# Designing an antibody Fv against a DUF433 domain-containing protein

The target, a DUF433 domain-containing protein from Aurantimonadaceae: MAIEPKDVMSCDPGVVSGAVVFRGTRVSVDALFDNLADGMSLGDFFECFPTVQPWQVEEALMLAKREIIGAMKVSSDGKALASA

The starting Fv, its heavy (H:) and light (L:) chains each numbered sequentially: VH: DVQLQESGPSLVKPSQTLSLTCSVTGDSIKSHGWSWIRKFPGNRLEYMGFVAGKSYTNYNPSLKSRISITRDTSKNQYYLDLNSVTTEDTATYYCANQPYGYWGQGTLVTVSA VL: DIVLTQSPATLSVTPGNSVSLSCRASQSVGTLLHWYQQKSHESPRLLIKYASESLSGIPSRFSGSGSGTDFTLSINSVETEDFGMYFCQQIGDDPRTFGGGTKLEIK

In silico complex, binder last:
Amino acid sequence: MAIEPKDVMSCDPGVVSGAVVFRGTRVSVDALFDNLADGMSLGDFFECFPTVQPWQVEEALMLAKREIIGAMKVSSDGKALASA
Amino acid sequence: DVQLQESGPSLVKPSQTLSLTCSVTGDSIKSHGWSWIRKFPGNRLEYMGFVAGKSYTNYNPSLKSRISITRDTSKNQYYLDLNSVTTEDTATYYCANQPYGYWGQGTLVTVSA
Amino acid sequence: DIVLTQSPATLSVTPGNSVSLSCRASQSVGTLLHWYQQKSHESPRLLIKYASESLSGIPSRFSGSGSGTDFTLSINSVETEDFGMYFCQQIGDDPRTFGGGTKLEIK
Repeated sequence: MAIEPKDVMSCDPGVVSGAVVFRGTRVSVDALFDNLADGMSLGDFFECFPTVQPWQVEEALMLAKREIIGAMKVSSDGKALASA
Repeated sequence: DVQLQESGPSLVKPSQTLSLTCSVTGDSIKSHGWSWIRKFPGNRLEYMGFVAGKSYTNYNPSLKSRISITRDTSKNQYYLDLNSVTTEDTATYYCANQPYGYWGQGTLVTVSA
Repeated sequence: DIVLTQSPATLSVTPGNSVSLSCRASQSVGTLLHWYQQKSHESPRLLIKYASESLSGIPSRFSGSGSGTDFTLSINSVETEDFGMYFCQQIGDDPRTFGGGTKLEIK
């Protein structure tokens, strides 16, 4: 089955005050992107956040890639590619 | 060759802030998460928290109102501030990376009037 | 908080014999458990990560097993340098917690 955002992450008021987290964890998706942007390797990320599964990170990266490329194509073509 | 070294006062009075520094050599603190762990008299170990990335912190809830862990990437150091200490905070304080493969030598901090 | 119960509290062994140290979690942590050795006046030393993963520089006589709530650190043919404290740590739930330790001492 194709992975949808809701399969990878969740947003519940009772978990980290409603932050977007990796599903089944208390780890915010922000933690992935902020730490990678600061130079942390994926290996180090998994050591810091061991409840996050590798497939969840892979899917989060693929979703982010699609959004970034789609945003650039809207800028140059005047029309968005489908998000997600 | 990653090395961690704790520094700071060995004696702190009650109600003051305990401030410690961990100096890291052999790796950039932009890599890994960086933790503080303490060992009480009687061999009880307690995870205090870690810092990672620009602003990500994870704190033990029992300390959340009193603890701050920060870093300075230009000095390759990270810090512990523990406010409003009591004699129950007397412990040996360790800095360690994630996944805890590298530890400092530990520094004993006594909280006493 | 997940409570880790280590047993026995003290284990006396003659060098050359094999021993097993127990760590029992109050709820499942999967395989998210580490083992440490701490000798007098030294920092903790990571022996086994993720219940059973061996580490470079750690003697092969150390091994770990278990998942869920029951974990074992095994030391095959104990050497005199192995005496000291052994701690387990779970990293599967917040806050991360340590067991109370097992003291391994010479018989």

Every structure and binding effect here is a computer prediction, not a measurement.

## Mutant 1

How do H to G at position H:32 (CDR-H1) and Y to Q at position L:50 (CDR-L2) affect binding?

Prediction: Neutral. The starting design remains the incumbent. H:H32 and L:Y50 hydrogen-bond to and rest against target D44 and E47, respectively. Glycine only grazes the target and glutamine makes no lasting contact, so the original interactions seem dispensable.

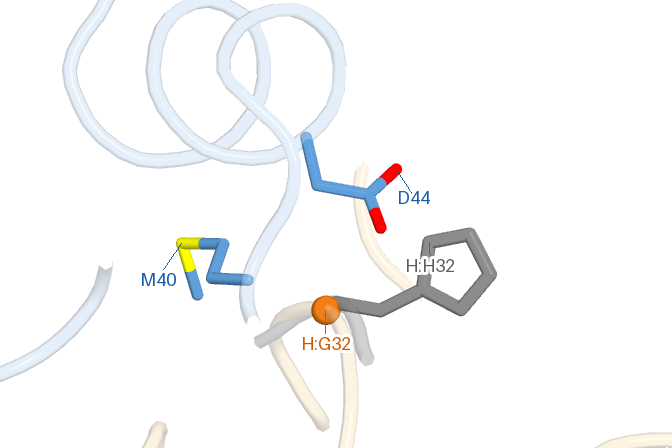
H to G at position H:32 beside target M40 and D44, with old side chains gray, new ones orange and target residues blue. The close-ups each come from a single predicted structure, whose polar contacts are dashed; only those that persist from model to model count as bonds in the text.

## Mutant 2

Do G to R at position H:53 (CDR-H2) and R to F at position L:96 (CDR-L3) compromise binding?

Prediction: Yes, severely. In the incumbent, the H:G53 backbone hydrogen-bonds to target N35, and L:R96 to the backbone of target C48. The mutant has no reliable pose, leaving the cause uncertain.

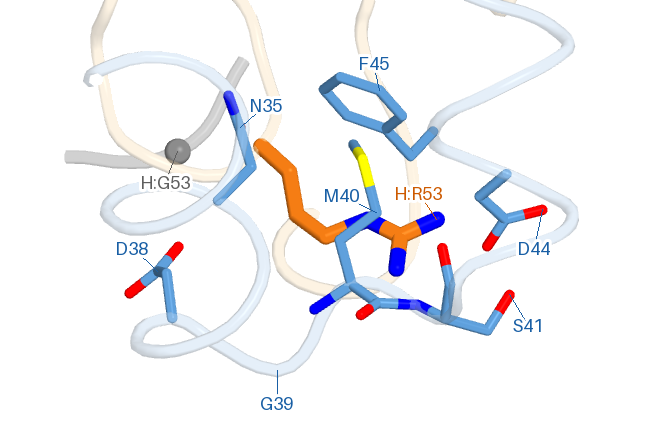
G to R at position H:53, overlaid on the incumbent's pose near target N35 and D38.

## Mutant 3

True or false: with G to R at position H:53 and Y to E at position L:50, would the mutant outbind the incumbent?

Prediction: False, it would underperform. Its placement is uncertain. Arginine may crowd target N35, while glutamate could repel target E47, the tyrosine's former partner.

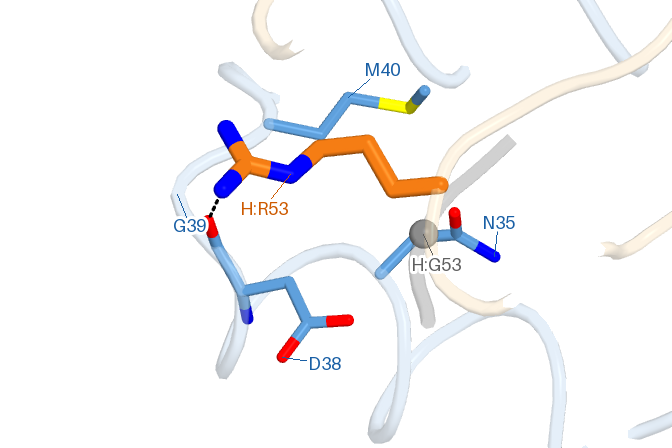
G to R at position H:53 with target N35, D38, G39 and M40.

## Mutant 4

Could G to S at position H:33 (CDR-H1) and R to N at position L:96 weaken the interaction?

Prediction: Yes, probably greatly. No dependable pose emerges. H:G33 skims target M40 and C48, perhaps leaving little room for serine, and asparagine may be too short to reach C48 as L:R96 does.

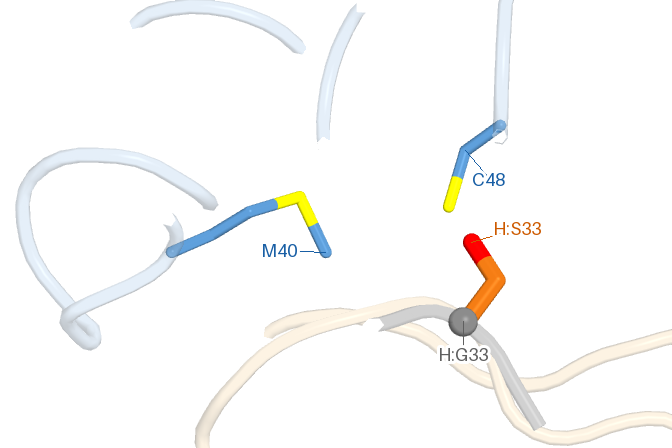
G to S at position H:33, overlaid on the incumbent's pose near target M40 and C48.

## Mutant 5

What do S to G at position H:31 (CDR-H1) and R to W at position L:96 do to binding?

Prediction: Positive. The new incumbent carries both. Where H:S31 only brushes target D44, glycine hydrogen-bonds through its backbone to target D38, including that residue's backbone. Its flexibility plausibly permits the closer approach. H:K30 now leans on D38 too, though H:H32 stops packing against D44.

L:W96 trades arginine's hydrogen bond for contact with target P50, and aromatic rings generally pair well with proline. Either edit could supply the gain.

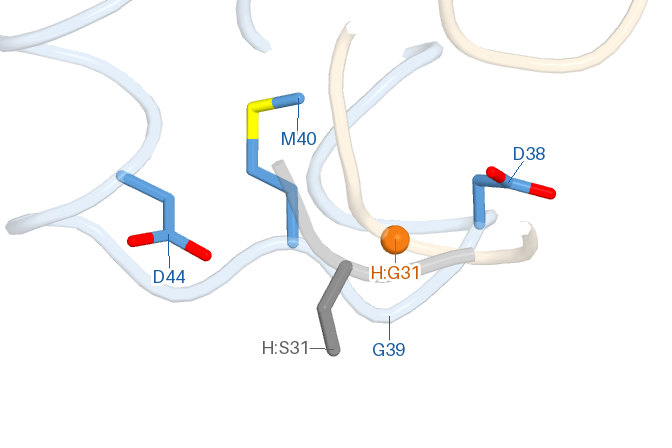
S to G at position H:31 with target D38, G39, M40 and D44.

## Mutant 6

Is binding compromised by G to L at position H:31, Y to R at position L:50 and G to P at position L:92 (CDR-L3)?

Prediction: Yes, it is. Leucine forfeits glycine's hydrogen bonds to target D38, and L:W96 loses target P50. These losses apparently outweigh the salt bridge to target E47 that replaces the tyrosine's contacts. Position L:92 just grazes target T51 either way.

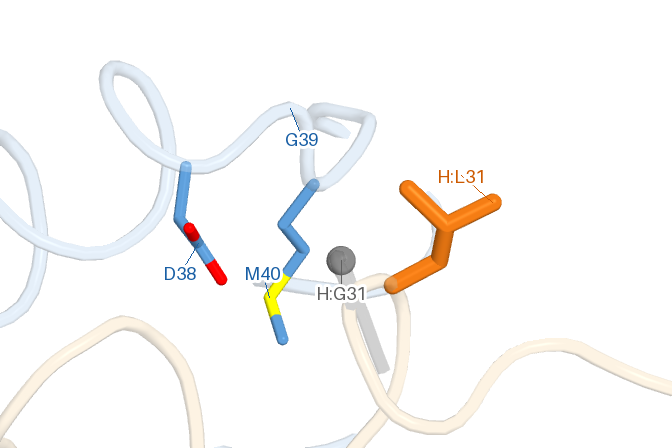
G to L at position H:31 with target D38, G39 and M40.

## Mutant 7

True or false: would G to F at position H:53 with I to F at position L:91 (CDR-L3) beat the incumbent?

Prediction: False, it would bind less well. H:F53 keeps the bond to target N35 and adds packing against D34 and D38. H:K54 and H:Y56 also engage D34, but H:Y56 leaves target F49. L:F91 meets target P50, as isoleucine does. Covering acidic residues with a nonpolar ring may cost more than the extra contacts return.

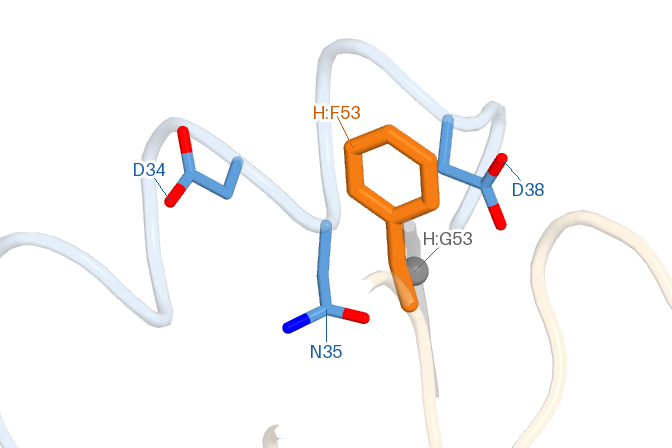
G to F at position H:53 with target D34, N35 and D38.

## Mutant 8

Could G to N at position H:31 and F to S at position H:50 (CDR-H2) weaken the interaction?

Prediction: Yes, likely by a wide margin. The mutant cannot be placed with confidence. Asparagine may disturb glycine's backbone bonds to target D38, and small, polar serine cannot reproduce the aromatic contact between H:F50 and target F49.

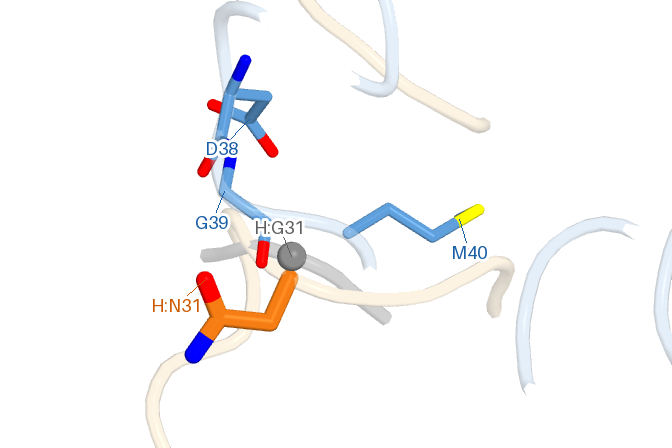
G to N at position H:31, overlaid on the incumbent's pose near target D38, G39 and M40.

## Mutant 9

What is the effect of A to G at position H:52 (CDR-H2), K to P at position L:49 (framework) and D to S at position L:94 (CDR-L3)?

Prediction: Negative, strongly so. The pose shifts, the L:K49 salt bridge to target E47 disappears, and L:Y50 stops packing there. Position H:52 has only glancing contacts before and after, and L:94 no steady ones. Proline is the likeliest culprit, since it removes a charge and may distort the framework.

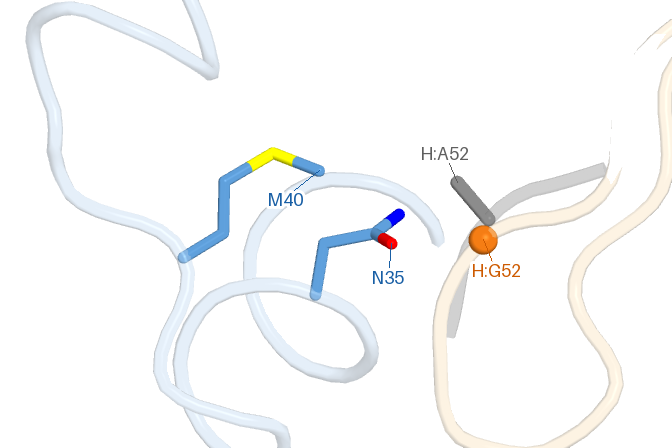
A to G at position H:52 with target N35 and M40.

## Mutant 10

Do G to A at position H:31, G to P at position H:53 and G to S at position L:92 compromise binding?

Prediction: Yes, badly. No trustworthy pose results. The two heavy-chain glycines bond to target D38 and N35 through their backbones, which alanine and especially proline would restrict. L:G92 has only slight contact with target T51 to lose.

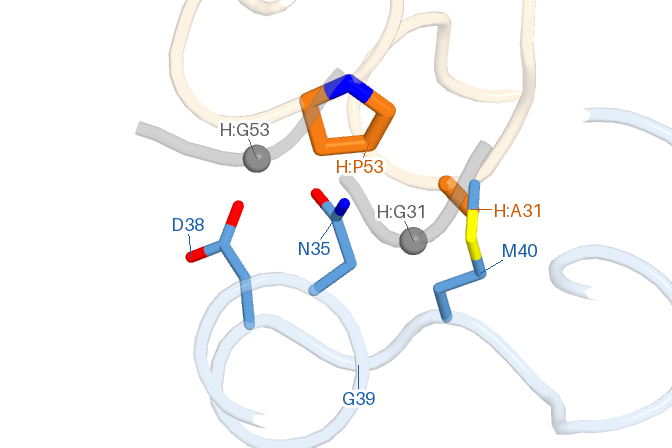
G to A at position H:31 and G to P at position H:53 with target N35, D38, G39 and M40.

## Mutant 11

True or false: would F to Y at position H:50, Y to R at position H:56 (CDR-H2) and G to E at position L:92 outperform the incumbent?

Prediction: False, the mutant would fall far short. Its pose is unresolved. H:F50 rests on target F49, and H:Y56 on A31 and F49, so a new hydroxyl and a charge may suit this nonpolar patch poorly. Glutamate also brings negative charge toward an acidic target.

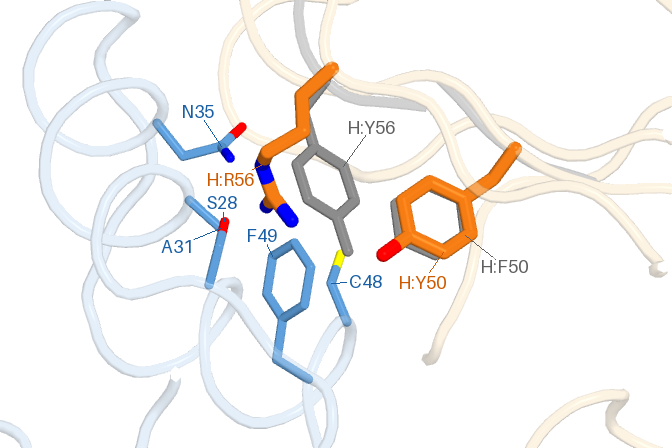
Y to R at position H:56 and F to Y at position H:50, overlaid on the incumbent's pose near target A31, C48 and F49.

## Mutant 12

Could H to K at position H:32, Y to I at position H:56 and Y to K at position H:100 (CDR-H3) weaken the interaction?

Prediction: Unlikely; they should strengthen it. All three enter the incumbent. H:K32 gives up histidine's hydrogen bond to target D44, but H:K100 forms a salt bridge with D44, where tyrosine had no stable contact. H:I56 keeps target A31 and F49 and adds D30 and D34, suggesting that a branched aliphatic side chain fits this helix well. L:Y50 no longer packs against target E47. No edit's share is isolated.

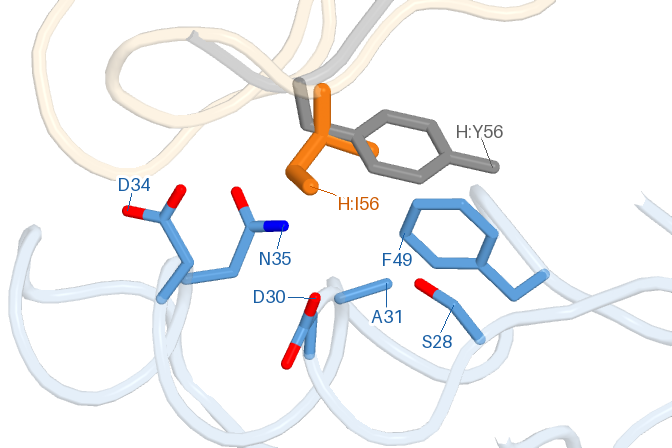
Y to I at position H:56 with target D30, A31, D34 and F49.

## Mutant 13

How do K to Y at position H:32 and K to Y at position H:54 (CDR-H2) affect binding?

Prediction: Negative. H:Y32 settles against target D44, and H:Y54 against D34, A37 and D38, whereas the lysines make little or no steady contact. Removing two positive charges near an acidic surface may sacrifice longer-range attraction.

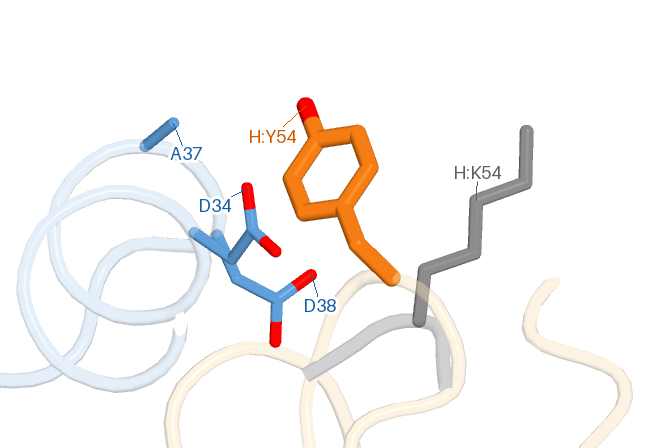
K to Y at position H:54 with target D34, A37 and D38.

## Mutant 14

Is binding compromised by F to E at position H:50 and G to Q at position H:53?

Prediction: Yes, heavily. H:E50 loses the ring's contact with target F49 and merely brushes C48. H:Q53 keeps the N35 hydrogen bond and lies against target D34, N35 and D38, but H:I56 loses D30 and D34. A charge in the nonpolar patch is probably costly.

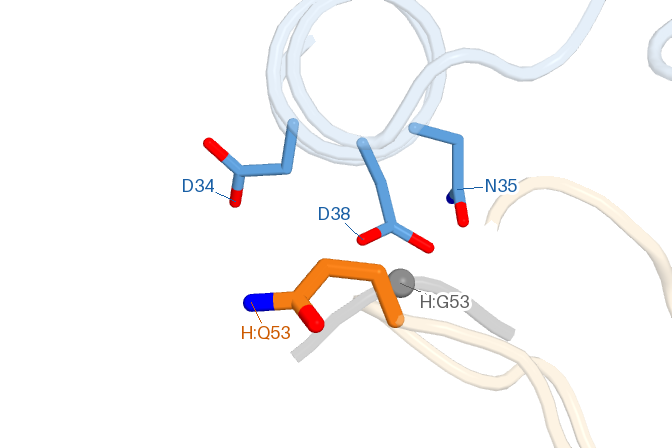
G to Q at position H:53 with target D34, N35 and D38.

## Mutant 15

True or false: would Q to P at position H:98 (CDR-H3) with Y to V at position L:50 outbind the incumbent?

Prediction: True, it would. The incumbent takes both edits, though contacts do not explain the gain. H:Q98 has no steady partner by now, L:Y50 only skims target F46 and E47, and neither replacement holds a contact. Proline might stiffen the loop helpfully.

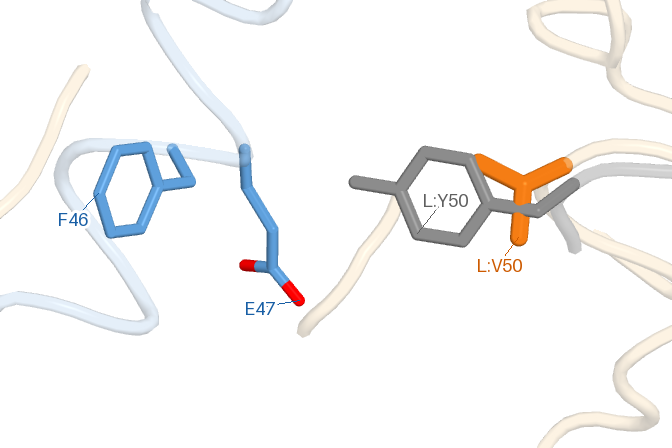
Y to V at position L:50 with target F46 and E47.

## Mutant 16

Could G to Y at position H:31 and A to E at position H:52 weaken the interaction?

Prediction: Yes, most likely sharply, so the incumbent stays. No convincing pose appears. Tyrosine may obstruct the backbone's approach to target D38, while glutamate adds bulk and charge where alanine sits lightly beside target N35 and M40.

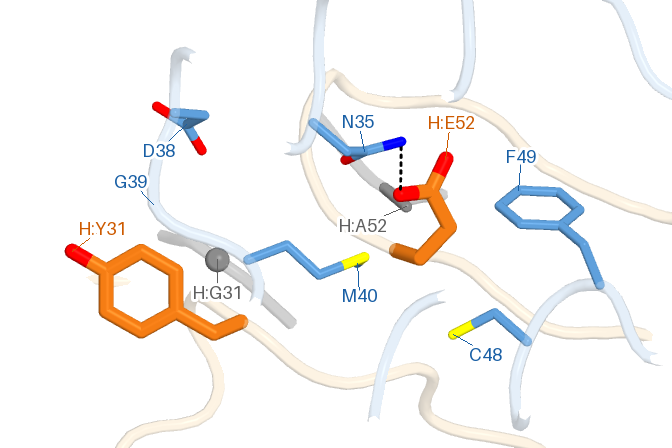
G to Y at position H:31 and A to E at position H:52 with target N35, D38 and M40.

## What this target wants

The best design is mutant 15, which combines H:G31, H:K32, H:I56, H:P98, H:K100, L:V50 and L:W96. It is predicted to bind far better than the start, with moderate confidence in its interface.

Its sequence: VH: DVQLQESGPSLVKPSQTLSLTCSVTGDSIKGKGWSWIRKFPGNRLEYMGFVAGKSITNYNPSLKSRISITRDTSKNQYYLDLNSVTTEDTATYYCANPPKGYWGQGTLVTVSA VL: DIVLTQSPATLSVTPGNSVSLSCRASQSVGTLLHWYQQKSHESPRLLIKVASESLSGIPSRFSGSGSGTDFTLSINSVETEDFGMYFCQQIGDDPWTFGGGTKLEIK

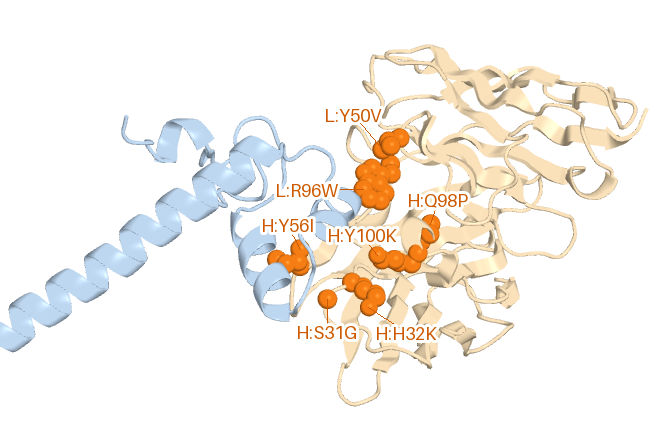
The final complex, with the target pale blue, the binder pale orange and side chains that differ from the start as orange spheres.

The predictions favor positive charges facing the target's acidic helices: framework H:R71 at D38, H:K100 at D44 and L:K49 at E47. They favor glycine at H:31 and H:53, whose backbones bond to target D38 and N35. They also favor nonpolar packing: H:F50 on target C48 and F49, H:I56 around A31 and F49, H:P99 against E47, and L:L32, L:I91 and L:W96 around P50.

Edits were always made in combination, so individual blame is inferred. Still, the predictions argue against enlarging those two glycines, making H:50 polar, removing lysines near the acidic surface or adding glutamates there. Extra contacts alone do not ensure better predicted binding.